# Fitting an antibody to a strand-and-loop face of HypBA2

The surface covered by the binder in these models was a patch of strands bordered by loops, mixing charged and polar side chains with a proline and a tyrosine. It belonged to a portion of the beta-L-arabinobiosidase HypBA2 from Bifidobacterium longum subsp. longum.

Target sequence: TNVDSASKSTTNVAKDADVTGTTYAEKDTNYPAKNAVDGKTVMESFWGTKGSENKTDTLNIKFKDGKQKIDDIRLYFYQSSSSQTISGYAEPANYKLEYQKDDGTWAPIADQVRTPNYAGANYNRIQFTPVETTTIRVTFTPQAGMAVGVKEIEAYNT

Starting antibody Fv: VH: QVQLVQSGAEVKKPGASVKVSCKAFGYTFTGHWLHWVRQAPGQGLEWVGWINPNSGDTNYAQKFQGRVTMTRDTSISTAYMELSRLRSDDTAVYYCARVRWGYDAFDIWGQGTMVTVSS VL: DIQMTQSPSSVSASVGDRVTIACRASQSISSYLNWYQQRPGKAPQLLIYAASSLQSGVPSRFSGSGSGTDFTLTINSLQPEDFATYYCQQSYYTPWTFGGGTKLEIK

A model of the two together, with the target as the first chain:
Amino acid sequence: TNVDSASKSTTNVAKDADVTGTTYAEKDTNYPAKNAVDGKTVMESFWGTKGSENKTDTLNIKFKDGKQKIDDIRLYFYQSSSSQTISGYAEPANYKLEYQKDDGTWAPIADQVRTPNYAGANYNRIQFTPVETTTIRVTFTPQAGMAVGVKEIEAYNT
Amino acid sequence: QVQLVQSGAEVKKPGASVKVSCKAFGYTFTGHWLHWVRQAPGQGLEWVGWINPNSGDTNYAQKFQGRVTMTRDTSISTAYMELSRLRSDDTAVYYCARVRWGYDAFDIWGQGTMVTVSS
Amino acid sequence: DIQMTQSPSSVSASVGDRVTIACRASQSISSYLNWYQQRPGKAPQLLIYAASSLQSGVPSRFSGSGSGTDFTLTINSLQPEDFATYYCQQSYYTPWTFGGGTKLEIK
Repeated sequence: TNVDSASKSTTNVAKDADVTGTTYAEKDTNYPAKNAVDGKTVMESFWGTKGSENKTDTLNIKFKDGKQKIDDIRLYFYQSSSSQTISGYAEPANYKLEYQKDDGTWAPIADQVRTPNYAGANYNRIQFTPVETTTIRVTFTPQAGMAVGVKEIEAYNT
Repeated sequence: QVQLVQSGAEVKKPGASVKVSCKAFGYTFTGHWLHWVRQAPGQGLEWVGWINPNSGDTNYAQKFQGRVTMTRDTSISTAYMELSRLRSDDTAVYYCARVRWGYDAFDIWGQGTMVTVSS
Repeated sequence: DIQMTQSPSSVSASVGDRVTIACRASQSISSYLNWYQQRPGKAPQLLIYAASSLQSGVPSRFSGSGSGTDFTLTINSLQPEDFATYYCQQSYYTPWTFGGGTKLEIK
């Protein structure tokens, strides 16, 4: 990784990340966690929590190329808004971002500027003081009676 | 106690509009999607559409496109369904129904609102 | 739209009998199939969700099975309060569609 480089990367370091440790895989396997890191923001390529009995679910993203410096996360939700879409999905009530420290413990990502400053129905950009980490996780609190669908999570050093 | 309470019965003439209300009690209104389902006398259940009370987004069955409008007022935990250009075959009981926590099923139903369209 | 076909449209049975109601989807809906009971003059009530999961408070004499396109509701040891109409409903794709109903009459 290039911590002090004069240039910034436009590479999405979350693409094809290891999602092992994600707390729920849909029972029917139609919407597995890997869909959140496959580089596609299309309607039916998402990680879905439909059927989960957990009060929250966590998407775990271990970067393919090891430790990365990141300061920008982009998060795309699936929502059921057309006549031929998978039903029962809405943006979460809230979400929490954490990174893994070198000792294996988790810390919150500090100094976040969220655009929008709530969980937006589709696109969310979260900018923050850079962290260096191998792994991020996002914990989603769903709206009651709904499931959370994550079309993509992207991570950048901008 | 969790419940949905609907407005009272309506009698309308063909060509008129009707607006049915559905007030939520005992749960977080914006945390559950609401659907509207109708039932003509002696007939089965027919899906009309849904509203996401958090966002206000809606989706309507094709049969009702252009004639139905679903709205909500989150400050009073109330959803509305308005059906316009009524005709006699719109005579039905109209139900609002809440989507269950954790799975797409209707776990709480309103008591129903009879709408009668007659000349 | 996904068409839901129930059979039979009505059935007469005695208290204590076992009754089976079938529901068929026009295309696969995985296990996204729900069953409702509607007593005369009342709103429907959820019995079974996800093809086979009993809603809280529903007696164990009710059971559901199936996946894909073919589903079954079974009532074991029929009771007088089970006189009602039963509807299946898919929640896989909008519009969420219902079967035509099965009216259960007690002899």

Every structure was modelled and every verdict on binding predicted from it; nothing was measured. Each trial was compared with the parent, the best design up to that point. Binder residues are marked heavy or light, with numbering sequential along each chain.

## Trial 1

Heavy W33Y and A105Y altered CDR-H1 and CDR-H3. The starting antibody could not be placed reliably, so neither old residue had assignable contacts. The variant was an equally poor predicted binder, its placement still uncertain, and the parent stayed.

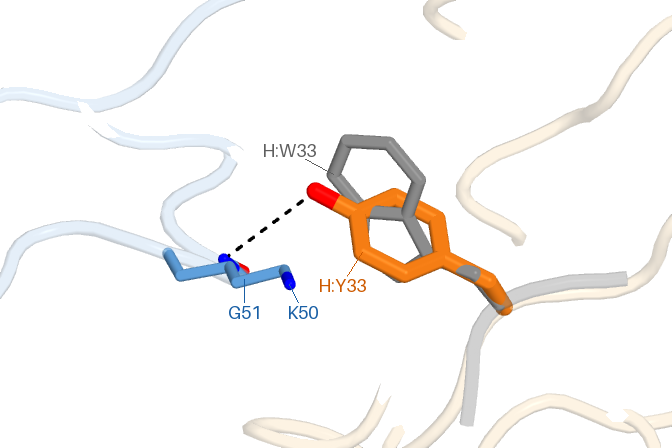
Heavy W33Y near target K50 and G51, with the old binder overlaid on the new pose, the old side chain gray, the new orange and target residues blue. In every panel, a dashed line is a polar contact in that particular model; the description keeps to bonds found in a majority of the models.

## Trial 2

Heavy W33Y was next paired with heavy V99L in CDR-H3, again replacing residues without known partners. The prediction remained just as poor, no dependable pose emerged, and neither substitution was kept.

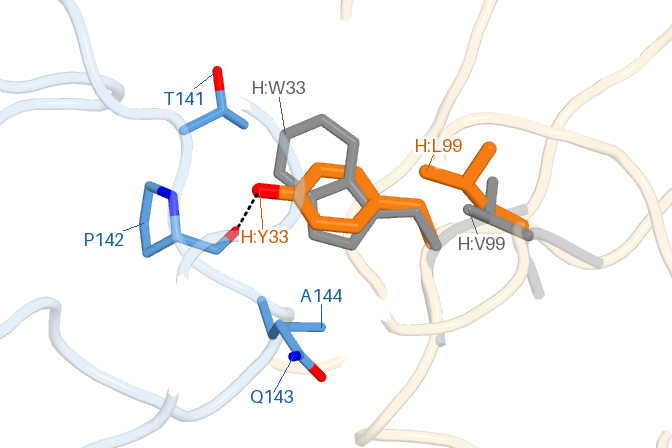
Heavy W33Y and V99L near target T141, P142, Q143 and A144.

## Trial 3

Light S28E in CDR-L1 and Y92W in CDR-L3 changed two more residues with undefined contacts. This design came out far ahead in the prediction and became the parent. A credible pose appeared, with light W92 against target strand residues K96 and T139, while light E28 found no lasting partner. The broad indole may have anchored the antibody along the lysine's hydrocarbon stem, although neither substitution was tested alone.

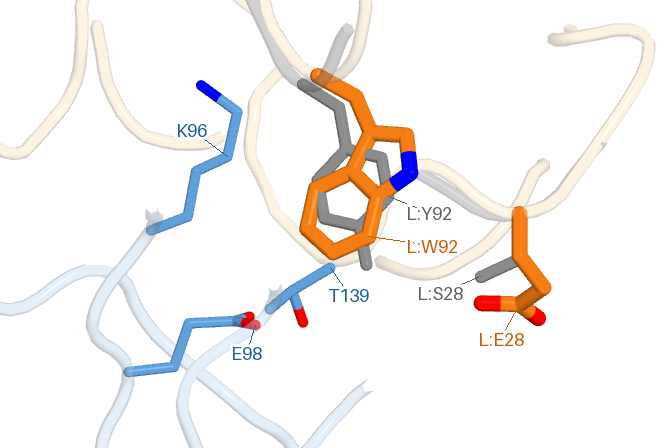
Light Y92W and S28E, with target K96, E98 and T139.

## Trial 4

Heavy W33F accompanied the reversions light E28S and W92Y. Heavy W33 had rested on target Y118 and light W92 on target K96 and T139; light E28 had been unengaged. The calculation strongly disfavored the set, and it was dropped. The pose became uncertain again, plausibly because the light-chain pair had been undone.

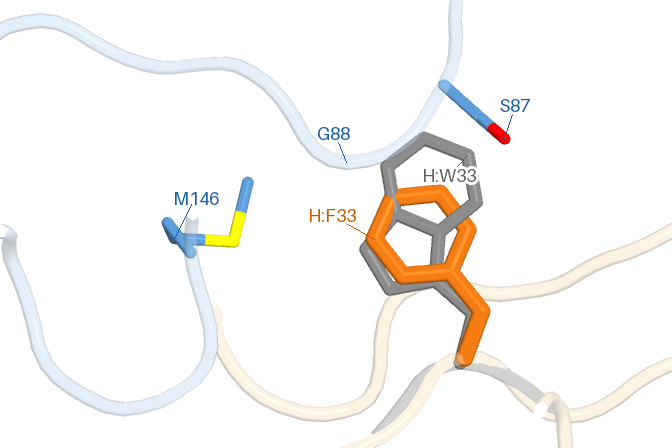
Heavy W33F near target S87, G88 and M146.

## Trial 5

Light S53R in CDR-L2 and T94Y in CDR-L3 replaced residues lacking consistent target contact. The result was a much poorer predicted binder and was discarded. Light R53 reached target A110, but light Y94 found nothing. Despite heavy-chain gains, light W92 lost target T139 and light Y93 lost target K55, suggesting that CDR-L3 sat less well.

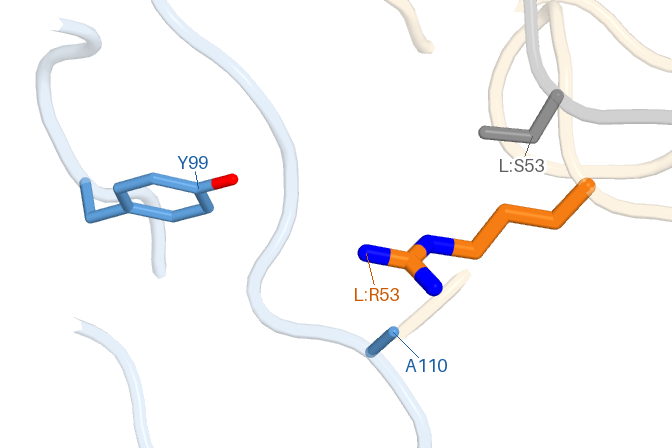
Light S53R near target Y99 and A110.

## Trial 6

Heavy W33A removed the ring lying on target Y118, light E28S reverted an idle position, and light W92Y replaced the indole on target K96 and T139. The combination was predicted to be very harmful, so the parent stood. As in trial 4, no reliable pose remained, pointing to the shared reversions.

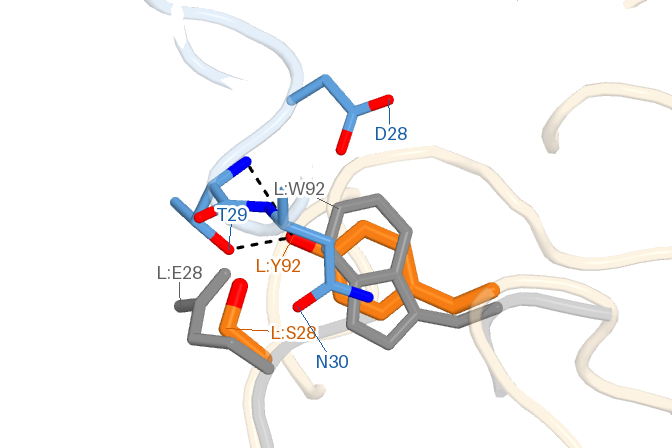
Light W92Y and E28S, with target D28, T29 and N30.

## Trial 7

Heavy W33A again took the ring off target Y118, now alongside S53R at an unengaged light position. The pair was predicted to be harmless but was not adopted. Heavy A33, T30 and H32 made backbone hydrogen bonds to target Y118, perhaps compensating for the missing ring. Light R53 only grazed target A110 and D111.

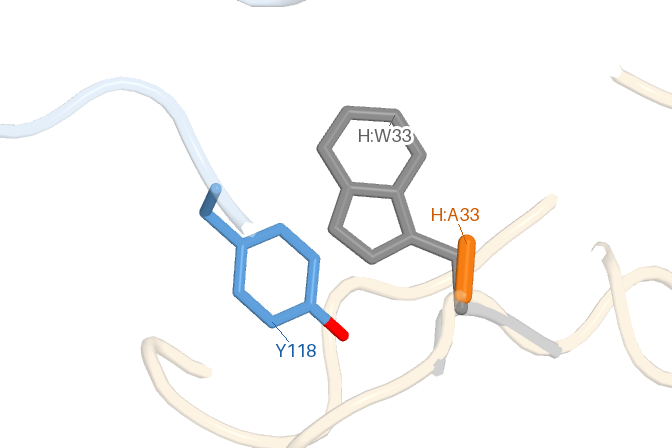
Heavy W33A beside target Y118.

## Trial 8

Light Y93T removed a ring touching target K55, T56 and T141, while light T94Y enlarged its idle neighbor. The prediction was about level, leaving the parent in place. Neither new residue held the target. Gains elsewhere, including light W92 against target E98, may have offset the loss.

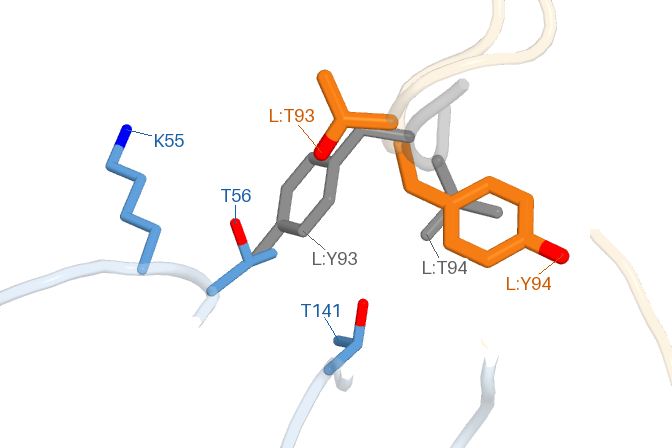
Light Y93T and T94Y near target K55, T56 and T141.

## Trial 9

Heavy D57N in CDR-H2 joined heavy R100W and W101H in CDR-H3. Heavy D57 had lacked a partner, heavy R100 had formed a salt bridge with target D111, and heavy W101 had leaned on target Q112 and R114. Predicted to bind more tightly, this design became the parent.

Heavy N57 hydrogen-bonded to target Q143, heavy H101 settled against target N117 and Y118, and heavy W100 made no stable contact. Heavy T30 and Y103 also gained hydrogen bonds. A better fit to the target's loops apparently outweighed the lost salt bridge, though no single substitution could be credited.

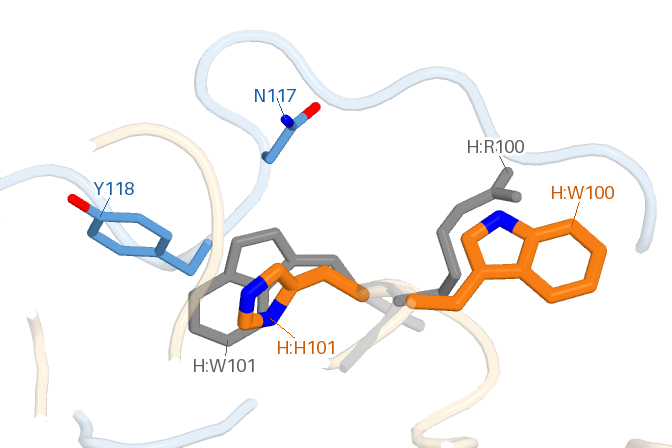
Heavy W101H and R100W, with target N117 and Y118.

## Trial 10

Heavy H101Y and Y103H exchanged two rings, the first previously against target N117 and Y118, the second hydrogen-bonded to the backbone of target D111. The variant fell far behind in the prediction and was set aside. Both new residues kept those partners and added others, but heavy T30, H32 and W33 lost contacts with target N117 or Y118. The larger ring at heavy 101 may have displaced CDR-H1.

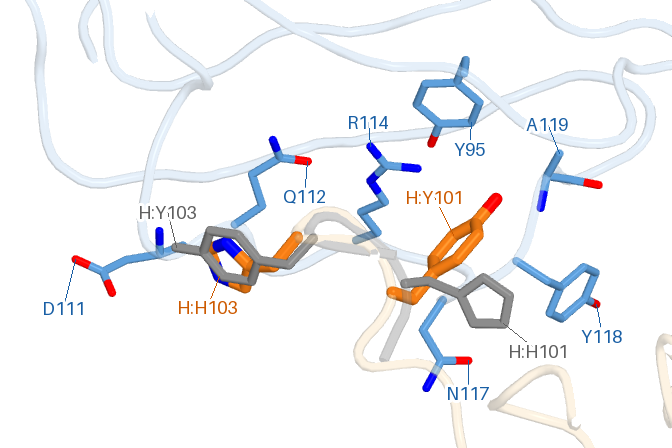
Heavy H101Y and Y103H among target D111, R114, N117, Y118 and A119.

## Trial 11

Heavy H101W replaced the histidine on target N117 and Y118, while light S53R and T94Y changed two unengaged residues. Binding was predicted to be much weaker, and the parent remained. Heavy W101 added target N94, light R53 met target A110, and light Y94 met target T141. However, heavy T30, G31 and H32 lost their hydrogen bonds to target N117 and Y118, probably a greater cost.

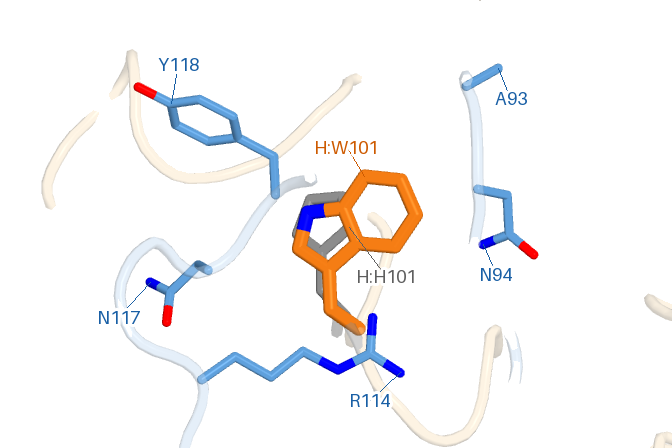
Heavy H101W near target N94, R114, N117 and Y118.

## Trial 12

Heavy H32Y changed a hydrogen-bond partner of target N117, and heavy S55R changed a free CDR-H2 serine. The calculation had no real preference, so neither was retained. Heavy Y32 lay against target N117, and heavy R55 formed a salt bridge with target E91. Such charge pairs often barely repay the cost of shedding water, which may have applied here.

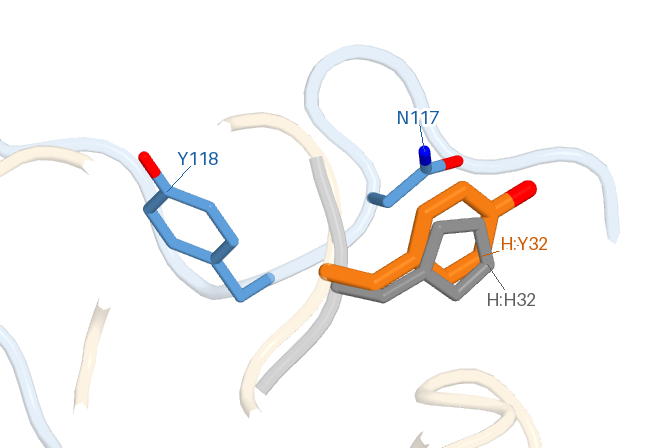
Heavy H32Y beside target N117 and Y118.

## Trial 13

Heavy H101W alone replaced the imidazole resting on target N117 and Y118. It was strongly disfavored by the calculation, and histidine stayed. The indole touched target N94 and N117, while the same three CDR-H1 hydrogen bonds vanished as in trial 11. This isolated the substitution and suggested that bulk here kept the neighboring loop from seating.

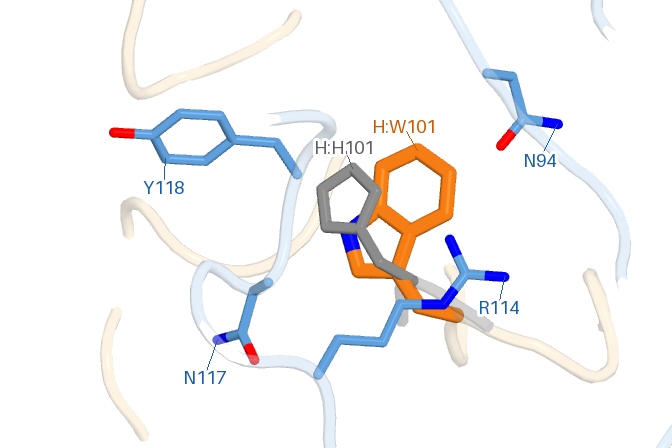
Heavy H101W with target N94, R114, N117 and Y118.

## Trial 14

Light T94Y alone replaced a threonine that had no steady partner. It gave a slightly better predicted binder, which became the parent. Light Y94 reached target T141, and heavy Y103 gained contacts with target I109 and Q112, although heavy N57 lost target Q143. The longer side chain probably helped, but its reach depended on context, since it had found no partner in trials 5 and 8.

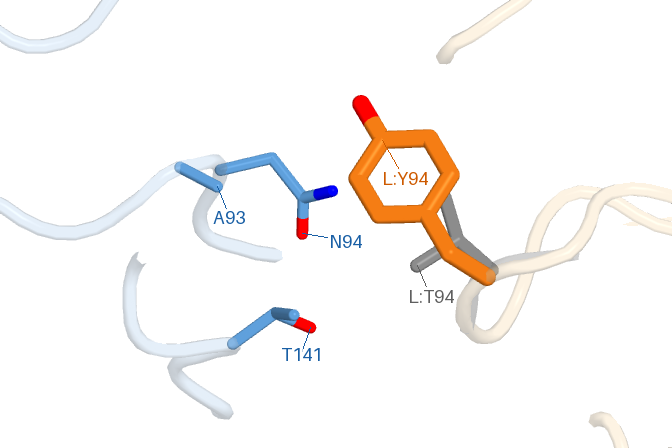
Light T94Y near target A93, N94 and T141.

## Trial 15

Light S53W enlarged an unengaged serine, and light W96Y changed a CDR-L3 residue that only brushed target N94. The prediction hardly moved, and the parent was kept. Light W53 rested on target A110, and light Y96 skimmed target N94 and K96. New light-chain hydrogen bonds may have been cancelled by losses, including the salt bridge from heavy D104 to target K96.

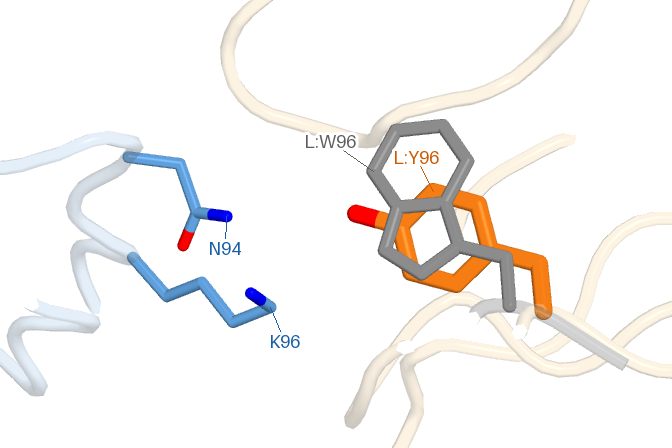
Light W96Y near target N94 and K96.

## Trial 16

Heavy H32Y and W33F came with light S53R. Heavy H32 had hydrogen-bonded to target N117, heavy W33 had touched target A93 and Y118, and light S53 had been free. The trio came out slightly ahead in the prediction and was carried forward. Heavy Y32 both packed against and hydrogen-bonded to target N117, heavy F33 kept target Y118, and light R53 formed a salt bridge with target D111. Heavy W50 took over target A93. The gain may have been spread among these small adjustments.

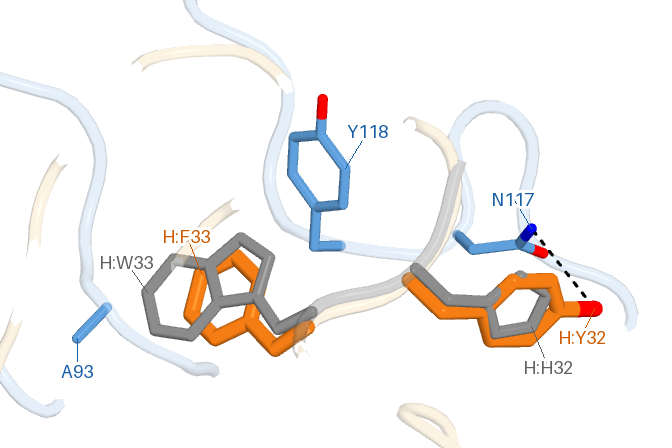
Heavy H32Y and W33F with target A93, N117 and Y118.

## Trial 17

Heavy G102A added a methyl group where CDR-H3 had scarcely reached target Q112 and R114, and light R53W removed the salt bridge to target D111. The pair was predicted to be helpful and entered the parent. Heavy A102 now nestled against both target residues, while light W53 spread over target P108, I109 and A110. Filling a small gap and covering a nonpolar stretch were both plausible benefits, but were not separated.

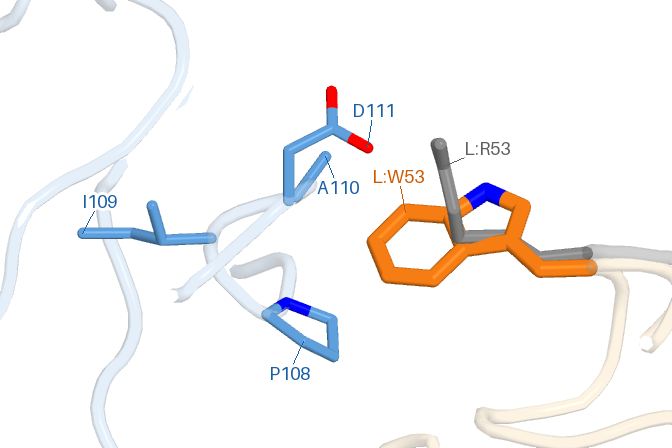
Light R53W beside target P108, I109, A110 and D111.

## Trial 18

Heavy F33K and N52M were combined with light Y94W. Heavy F33 had pressed on target Y118, which heavy N52 only brushed; light Y94 had hydrogen-bonded to target K55 and N94 and touched T141. The design was predicted to bind more weakly and was not kept. Heavy K33 bonded to the backbone of target A93 and heavy M52 met target Y118, but light W94 merely grazed target T141. Losing the tyrosine's contacts and the backbone bonds of heavy T30 and G31 likely contributed.

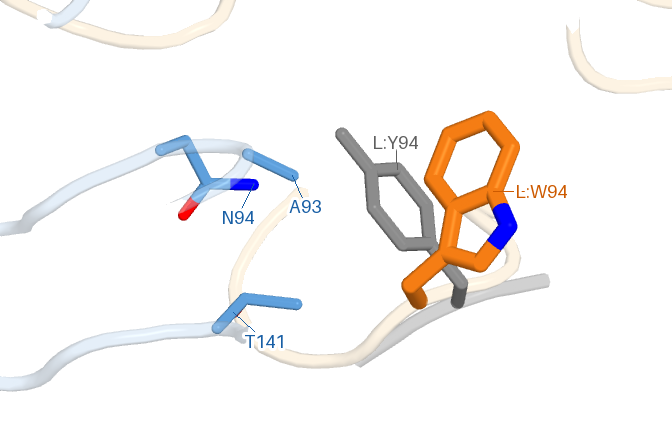
Light Y94W near target A93, N94 and T141.

## Trial 19

Heavy Y32N put a small amide in place of the ring against target N117. It was predicted to be harmless, with no clear benefit, and the parent stayed. Heavy N32 hydrogen-bonded to the same residue, apparently an even trade for the packing.

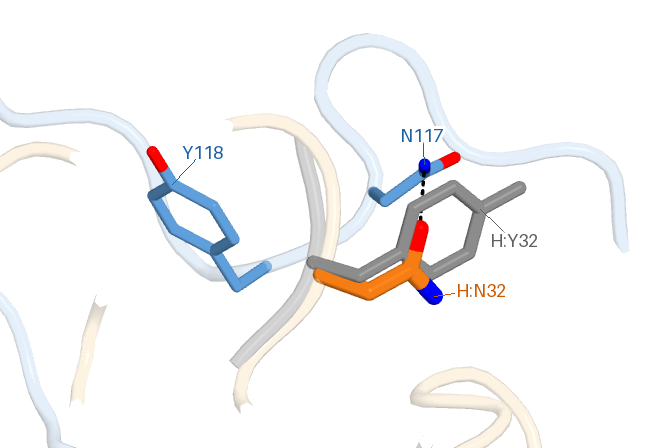
Heavy Y32N beside target N117 and Y118.

## What the predictions favored

The best design came from trial 17 and was a far better predicted binder than the start, with a confidently modelled interface. It carried heavy H32Y, W33F, D57N, R100W, W101H and G102A, and light S28E, S53W, Y92W and T94Y.

Final sequence: VH: QVQLVQSGAEVKKPGASVKVSCKAFGYTFTGYFLHWVRQAPGQGLEWVGWINPNSGNTNYAQKFQGRVTMTRDTSISTAYMELSRLRSDDTAVYYCARVWHAYDAFDIWGQGTMVTVSS VL: DIQMTQSPSSVSASVGDRVTIACRASQEISSYLNWYQQRPGKAPQLLIYAASWLQSGVPSRFSGSGSGTDFTLTINSLQPEDFATYYCQQSWYYPWTFGGGTKLEIK

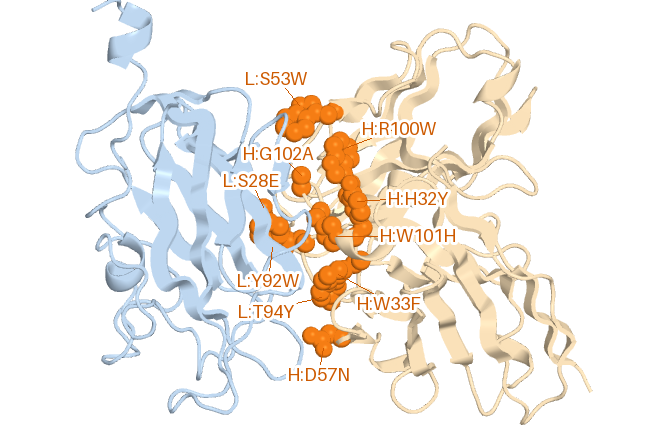
The final complex, with the target pale blue, the binder pale orange and side chains that differ from the start as orange spheres.

On the target's strands, the predictions favored aromatic cover: light W92 and Y32 around target K96, whose charge was met by heavy D104, and light Y94 at target N94 and T141. Light W53 covered the nonpolar stretch from target P108 to A110, though its predicted gain came only alongside heavy A102.

At target N117 and Y118, they favored a compact histidine at heavy 101, together with backbone hydrogen bonds from heavy T30 and G31. Nearby, small heavy A102 fitted against target Q112 and R114, and heavy Y103 bonded to the target backbone, while heavy N57 offered an amide to target Q143. Heavy 32 and 33 tolerated several side chains.

The predictions disfavored larger rings at heavy 101, sets that reverted light E28 and W92 together, and extra contacts gained at the expense of the CDR-H1 hydrogen bonds. Salt bridges to target D111 or E91 were dispensable.